The starting design was a 78-residue minibinder that lay with its first and third helices against a helical stretch of its target, the His-Xaa-Ser system protein HxsD from Bacteroidota. Every verdict on binding came from a prediction, and the structures too were computed rather than measured.

Target sequence: MEKEYQFKLVEGQFAPSEAGKVLFSLINNKINYHNLEKFSNQIRFDEDNLHSKTRLEILSEASAYIKDLISEASLKNMELKIEGVIQIVLLPKSKTEVDV

Starting design: NEESDEEEIERFKRFLEKIFDALVDIAKQSGIPSDTINKLFERVEELLKNSEGDAEALKKILELLIKIIDIMLEYFGQ

Predicted complex (target, then binder):
Amino acid sequence: MEKEYQFKLVEGQFAPSEAGKVLFSLINNKINYHNLEKFSNQIRFDEDNLHSKTRLEILSEASAYIKDLISEASLKNMELKIEGVIQIVLLPKSKTEVDV
Amino acid sequence: NEESDEEEIERFKRFLEKIFDALVDIAKQSGIPSDTINKLFERVEELLKNSEGDAEALKKILELLIKIIDIMLEYFGQ
């Protein structure tokens, strides 16, 4: 049986400004991290970081969509229900058989 | 080489400038207060200003940008 753990990092109903503070704090931190990783790979190895590039595209699109949702909620005097779940699973270390 | 050495150096300088500008923006957005990072930014800016056709200056800029990135990654990557 694999060890796994799951919990809700964010859960609740938020006013538009509160939702922005919670969501963009998380999203902006991730965007900054992946930009730094991308720059590090470009400078050190003259390589693209395809994982970070993909994550940046996803996070940028999500950020734009969420900004629109928050604006709409504010205009319509609505709130946002948000649930963010973290799932953790222990996995064995990957081993490349033929690299020897 | 399909590109002249001078064009290659200029393209590398533009690449370093783009990265430098992005790092400054990230630091401002994140509210990272550090005299060390600010001094490194000032040093990079000075070298960029005086780096016309100077591969040695660009090498030093590269080394400083790596140091800045490593310091900033500690803030985010913990």

From the binder's first helix, F15, I19, A22, L23 and I26 followed a strip formed by target I43, Q42, F39, L36 and N32, while binder S30 hydrogen-bonded to that asparagine. From the third helix, L62, L65, I66, I69, M72 and L73 lay along the target between R44 and Y33, and binder D70 formed a salt bridge with target R44. In the binder's C-terminal loop, F76 rested on target N29, N32, Y33 and L36. Each step mutated the parent sequence, meaning the best binder found up to that point, and was judged against it.

The first step, I69K, replaced a third-helix isoleucine that sat against target F39 and S40. The prediction read as a large loss in affinity. No reliable pose emerged, plausibly because lysine brought a charge into a largely nonpolar contact, where shedding its water would be costly.

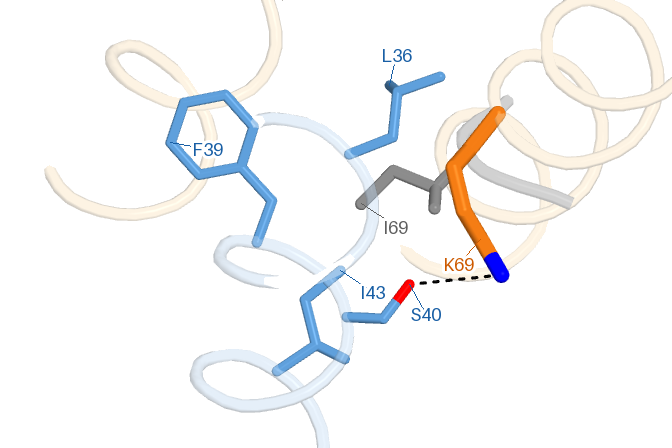
I69K is shown with the old side chain in gray, the new one in orange, and target L36, F39, S40 and I43 in blue. Throughout, dashed lines are the polar contacts of just the one model drawn; the description keeps to bonds found in a majority of the models.

F15Q exchanged a first-helix phenylalanine that lay on target Q42 and I43. Following this mutation, the modelled complex was about equally stable, and the parent sequence was kept. The glutamine only grazed target Q42, which suggested that the aromatic ring had contributed little.

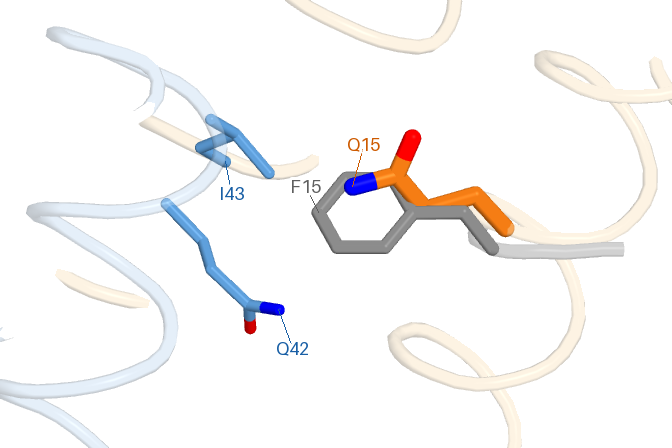
F15Q is shown beside target Q42 and I43.

M72Y altered a third-helix methionine in contact with target L36. After this mutation, the binder was predicted to hold the target far more loosely than the parent sequence did. It could not be placed with confidence; perhaps a rigid ring did not fit where a flexible chain had.

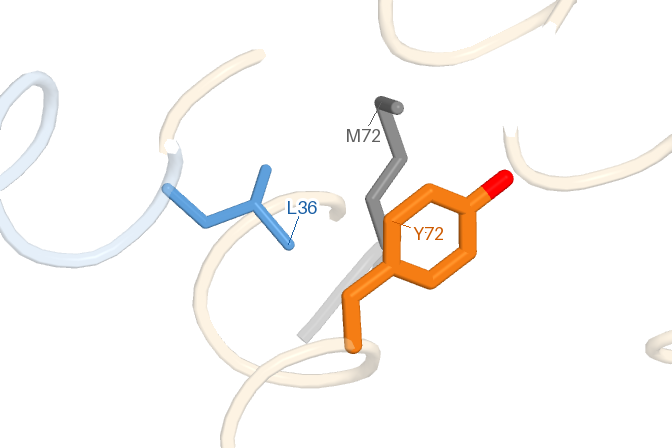
M72Y is shown beside target L36.

The next step combined F15Y, at the position touching target Q42 and I43, with L73E, at a third-helix leucine touching target Y33, L36 and E37. The computed result indicated no real difference in affinity, and neither mutation was retained. The tyrosine made only glancing contact. The glutamate left target Y33 and sat near the like-charged E37, but hydrogen-bonded to target S40. That bond, with some repacking elsewhere, may have offset the repulsion.

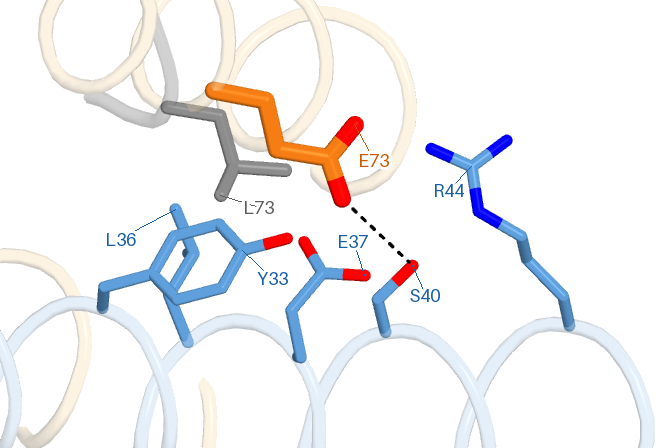
L73E is shown among target Y33, L36, E37, S40 and R44.

A22G and L23F changed two first-helix neighbours that both met target F39. Following the pair, the complex was predicted to be much less stable, and it had no dependable pose. Glycine may have weakened the helix, or phenylalanine may have crowded the target's ring; the two effects could not be separated.

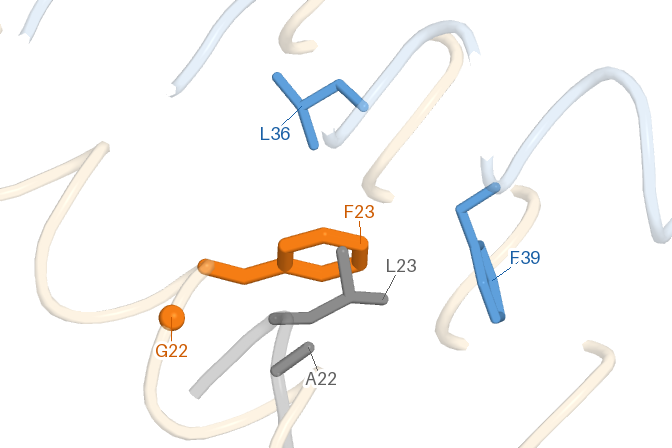
A22G and L23F are shown with target L36 and F39.

F15L put an aliphatic side chain in place of the ring lying on target Q42 and I43. In the model, the binder then held on about as tightly as the parent sequence, which remained in place. Leucine kept the contact with target Q42, and binder I69 now reached target I43, possibly making up for the missing ring.

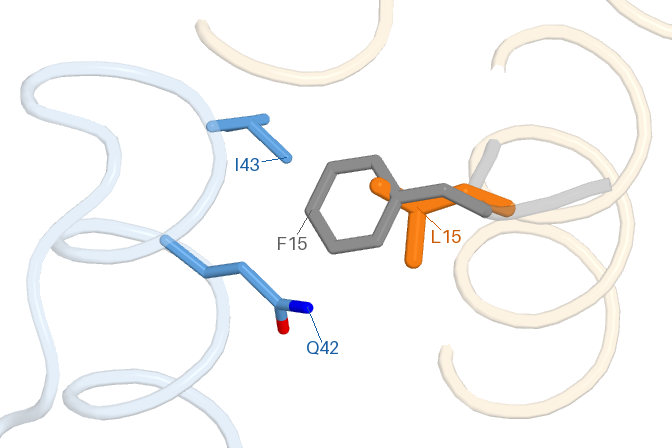
F15L is shown beside target Q42 and I43.

F15R introduced a positive charge at the same site over target Q42 and I43. Predicted affinity was essentially unchanged, and the mutation was set aside. Arginine hydrogen-bonded to the backbone of target Q42 and formed a salt bridge with target D46, but at the rim of an interface such bonds probably gain little over bonds to water.

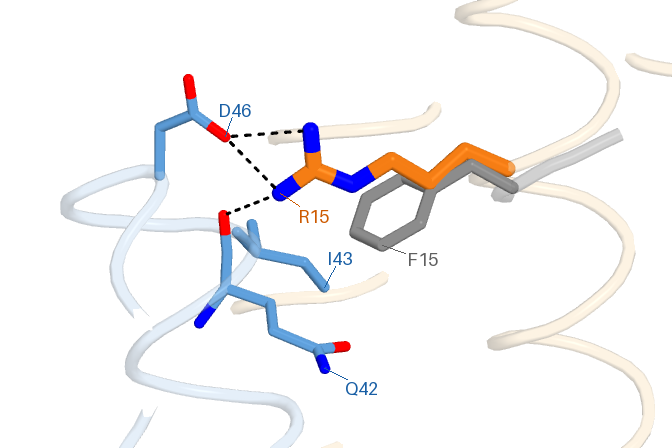
F15R is shown with target Q42, I43 and D46.

Q29D replaced a first-helix glutamine that only brushed target N32. Following it, the computed complex was about as stable as before, so the parent sequence stood. Aspartate formed a hydrogen bond to target N32, apparently another polar contact with little net value.

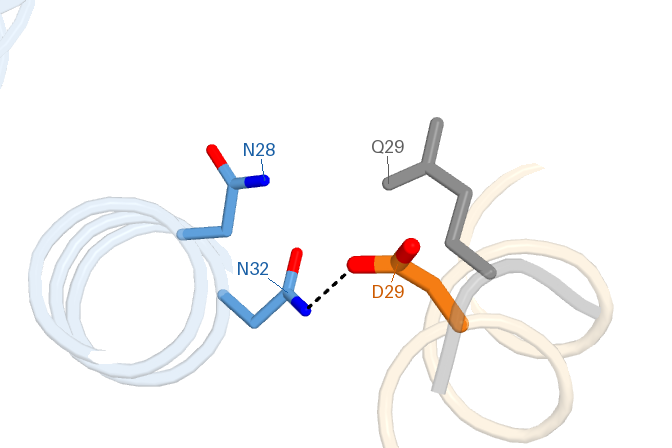
Q29D is shown near target N28 and N32.

I19V shortened a first-helix residue lying against target F39 and I43, while D70F replaced the third-helix partner of target R44. After these mutations, the binder was expected to grip far more loosely than the parent sequence. No trustworthy arrangement was found. Thinner packing, removal of the salt bridge, or both could have been responsible.

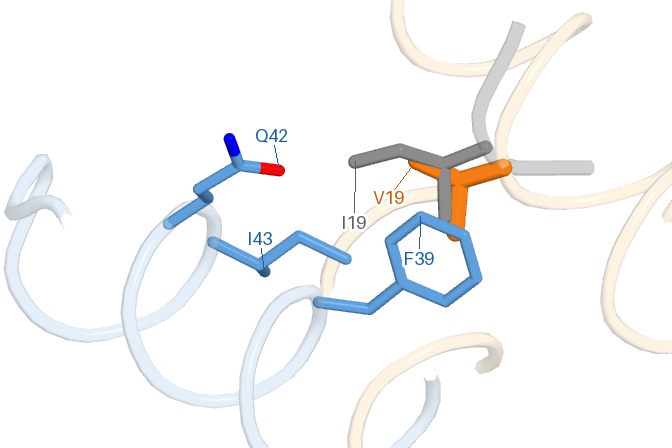
I19V is shown with target F39, Q42 and I43.

Q78K changed the binder's C-terminal residue, which had no consistent contact with the target. The prediction pointed to a gain in affinity, and this variant became the parent sequence. The lysine lay against target Y33 and made a backbone hydrogen bond to target K30. Binder G77 gained a backbone hydrogen bond to target N29, and binder I69 reached target L36. The likely benefit was that a loose tail had settled onto the target and lengthened the interface.

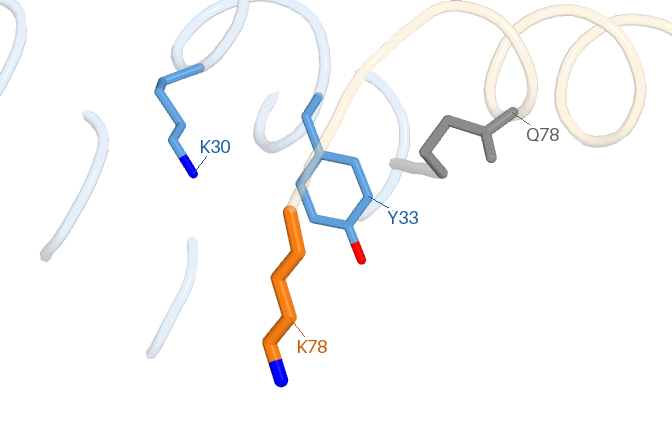
Q78K is shown with target K30 and Y33, the old binder being superimposed on the new pose.

I66Y and L73E altered two third-helix residues, the first touching target I43 and R44 and the second target Y33 and L36. Following both, the modelled complex was less stable. The tyrosine kept those contacts and hydrogen-bonded to the backbone of target I43, but the glutamate again left target Y33 and approached E37. Binder I26 and L65 lost packing on target L36 and I43, respectively, and binder G77 lost its bond. Charge repulsion, this time without a bond to target S40, may have contributed, as may the tyrosine's bulk.

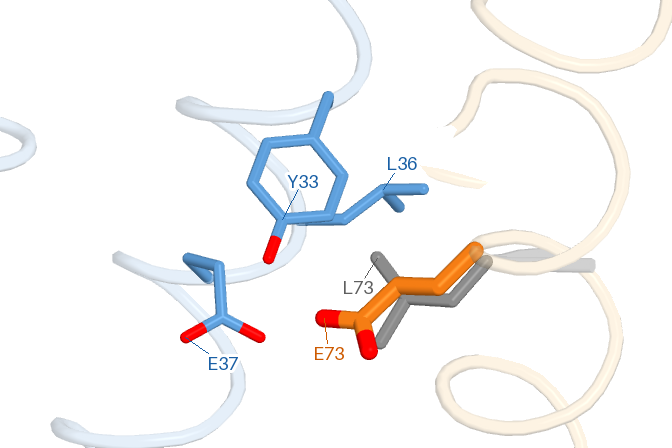
L73E is shown with target Y33, L36 and E37.

K78T replaced the terminal lysine that engaged target K30 and Y33. Afterwards, the binder's predicted hold was far looser than that of the parent sequence. Threonine found no lasting contact, and the links from binder G77 to target N29 and from binder I69 to target L36 disappeared. The seating of the tail therefore seemed to depend on its terminal residue.

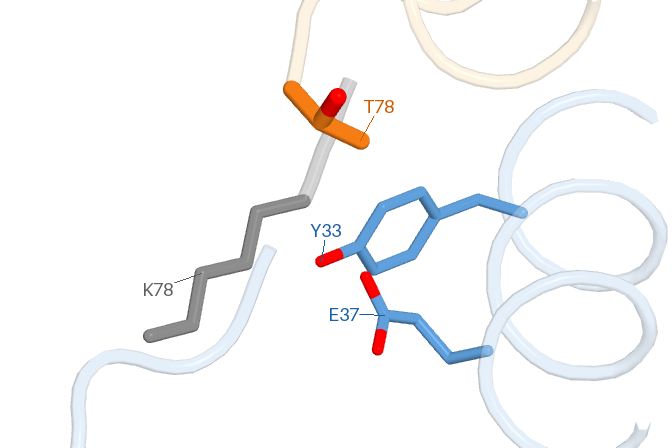
K78T is shown with target Y33 and E37, the old binder being superimposed on the new pose.

L62R changed a third-helix leucine resting on target I43, and G77T changed the loop glycine whose backbone bonded to target N29. The computed verdict was a gain in affinity, and both mutations joined K78 in the parent sequence. Arginine still lay on target I43 and hydrogen-bonded to the backbone of I43 and R44. Threonine preserved the backbone bond and added hydrogen bonds to target N29 and K30. Binder Q29 also bonded to target N32, and binder F15 settled against target I43. Both ends of the interface appeared better secured, although neither mutation was tested alone.

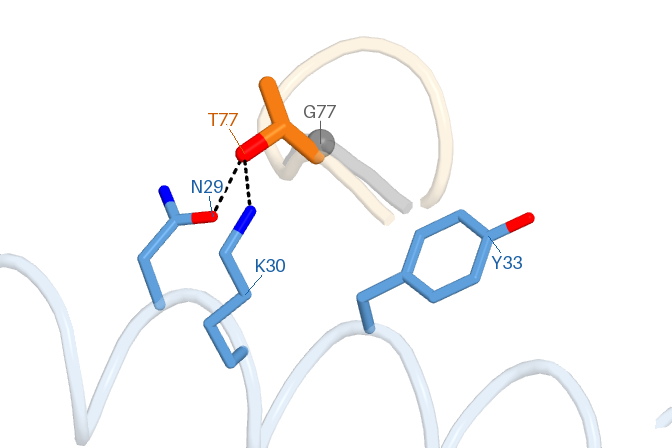
G77T is shown with target N29, K30 and Y33.

E7R reversed a first-helix charge that had no regular target partner, and K78P replaced the lysine at target K30 and Y33. Following this pair, the complex was predicted to be about equally stable, and neither was carried forward. The arginine remained unengaged, while proline reproduced both of the lysine's contacts. This implied that the placement of the terminus mattered more than a positive charge there.

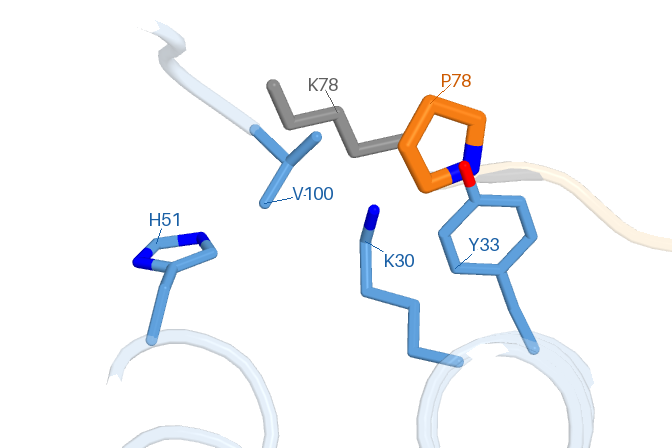
K78P is shown with target K30, Y33, H51 and V100.

I19W enlarged the residue against target F39 and I43, and was paired with K78M at the terminus bound to target K30 and Y33. After these mutations, the modelled binder held on far more loosely than the parent sequence. Tryptophan met target K38 and F39 and hydrogen-bonded to Q42, while methionine made no stable contact. Binder R11, F12 and F15 gained packing, but binder Q29 and S30 lost their bonds to target N32, and binder R62 its bond to target R44. The large ring may have shifted the first helix, with the released terminus adding to the cost.

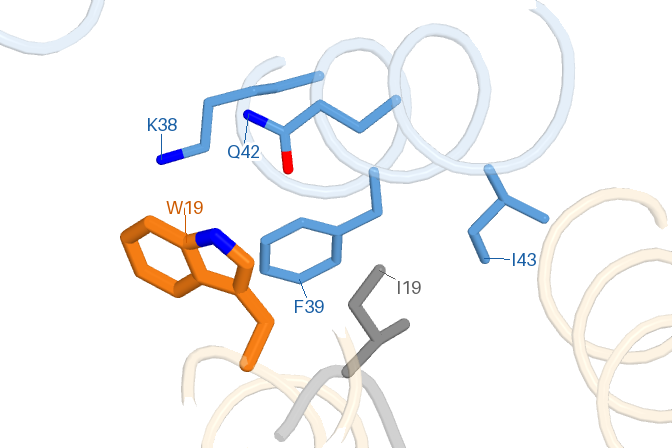
I19W is shown with target K38, F39, Q42 and I43.

I26Q altered a first-helix residue on target N32 and L36, and L73I altered the leucine on target Y33 and L36. The prediction indicated a large loss in affinity. Both new residues kept those partners, and glutamine even bonded to the backbone of target N32. However, binder I69 left target L36, binder Q29 lost its hydrogen bond, and binder T77 lost its backbone bond. A polar amide beside the target's leucine, or altered branching at binder position 73, may have disturbed the fit, though the contacts hardly explained so large an effect.

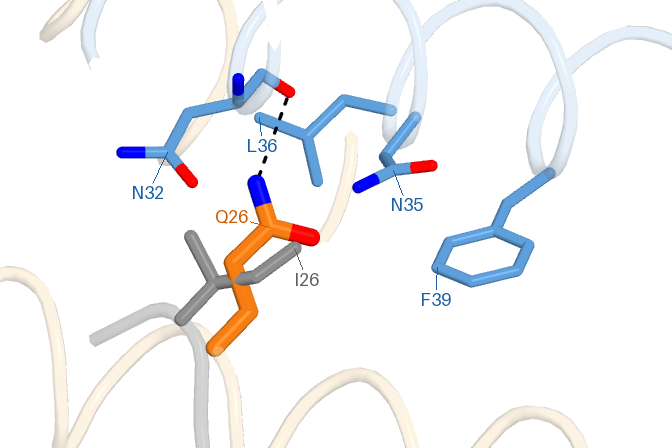
I26Q is shown with target N32, N35, L36 and F39.

I26A trimmed the same isoleucine over target N32 and L36, while K78H replaced the lysine at target K30 and Y33. Following the two mutations, the computed complex was much less stable. Alanine scarcely reached target N32, and histidine had no persistent partner. Either the lost cover over target L36 or the detached terminus could have accounted for the decline.

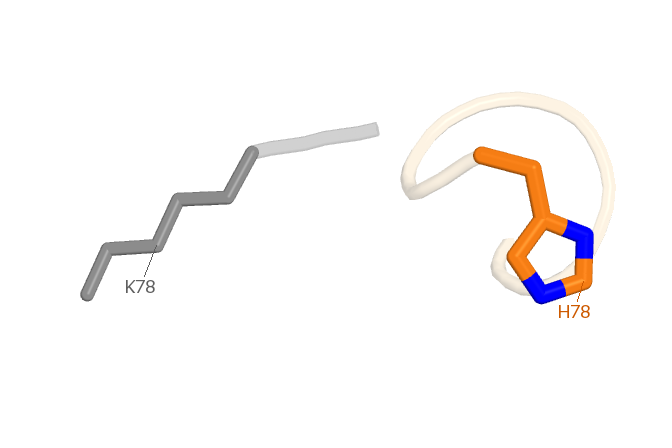
K78H is shown with the old binder superimposed on the new pose and no target residue near enough to draw.

F15H changed the ring on target Q42 and I43, and R62A removed the arginine bonded to the backbone of target I43 and R44. The binder was then expected to hold on about as tightly as the parent sequence, which was retained. Histidine hydrogen-bonded to target Q42, and alanine only skimmed target I43. Unless histidine compensated, the arginine was dispensable, which hinted that G77T had supplied more of the earlier gain.

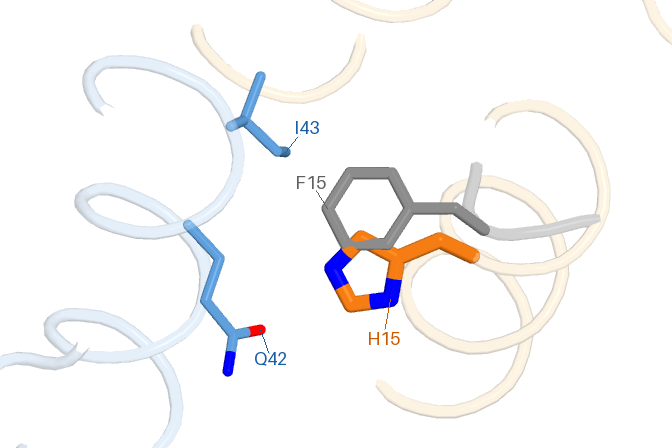
F15H is shown beside target Q42 and I43.

F15M and L23I changed first-helix residues that touched, respectively, target Q42 and I43, and target F39. The predicted affinity showed no real difference, and the parent sequence stayed. Methionine lay on target Q42 and isoleucine on target L36 and F39, while binder Q29 lost its bond to target N32. These conservative exchanges presumably preserved enough nonpolar contact.

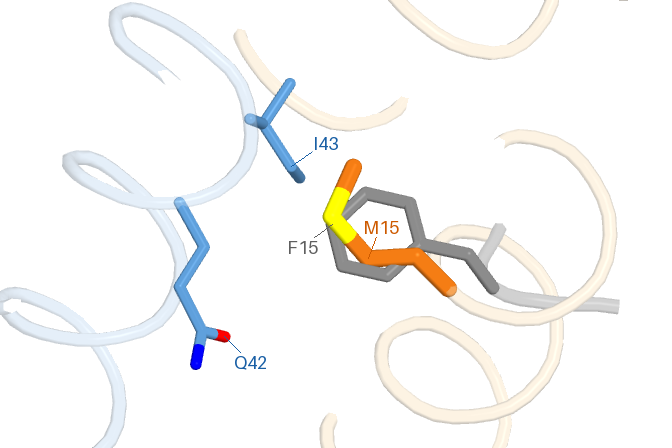
F15M is shown beside target Q42 and I43.

The best design overall carried L62R, G77T and Q78K. Its interface was modelled with confidence, and it was predicted to bind far better than the starting design.

Final design: NEESDEEEIERFKRFLEKIFDALVDIAKQSGIPSDTINKLFERVEELLKNSEGDAEALKKIRELLIKIIDIMLEYFTK

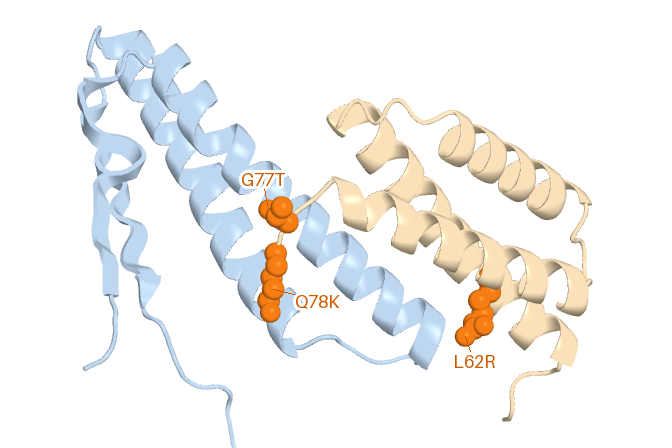
The whole final complex is shown with the target in pale blue, the binder in pale orange, and the side chains that differ from the start as orange spheres.

Taken together, the predictions favored a binder that covered target L36, F39 and I43 with closely fitting nonpolar side chains. In this scaffold that meant isoleucine at binder positions 19, 26 and 69, alanine at 22, leucine or isoleucine at 23, and methionine at 72, flanked by I66, L73 and F76, with D70 facing target R44. Lysine at 69 and tyrosine at 72 were each strongly disfavored alone. Paired mutations also argued, less directly, against glycine at 22, large rings at 19 or 23, a small or polar residue at 26, and removal of the salt bridge. Glutamate at 73, near target E37, appeared only in variants that were neutral or worse.

Binder position 15 accepted aromatic, aliphatic, polar and positively charged residues, and extra hydrogen bonds there or at position 29 brought no predicted benefit; position 62 also seemed permissive. Both improvements instead involved the C-terminal loop. There the predictions favored a hydrogen-bonding threonine at 77 and a residue at 78, lysine or proline, that kept the tail seated against target N29, K30 and Y33. They disfavored every variant in which that terminal residue came away.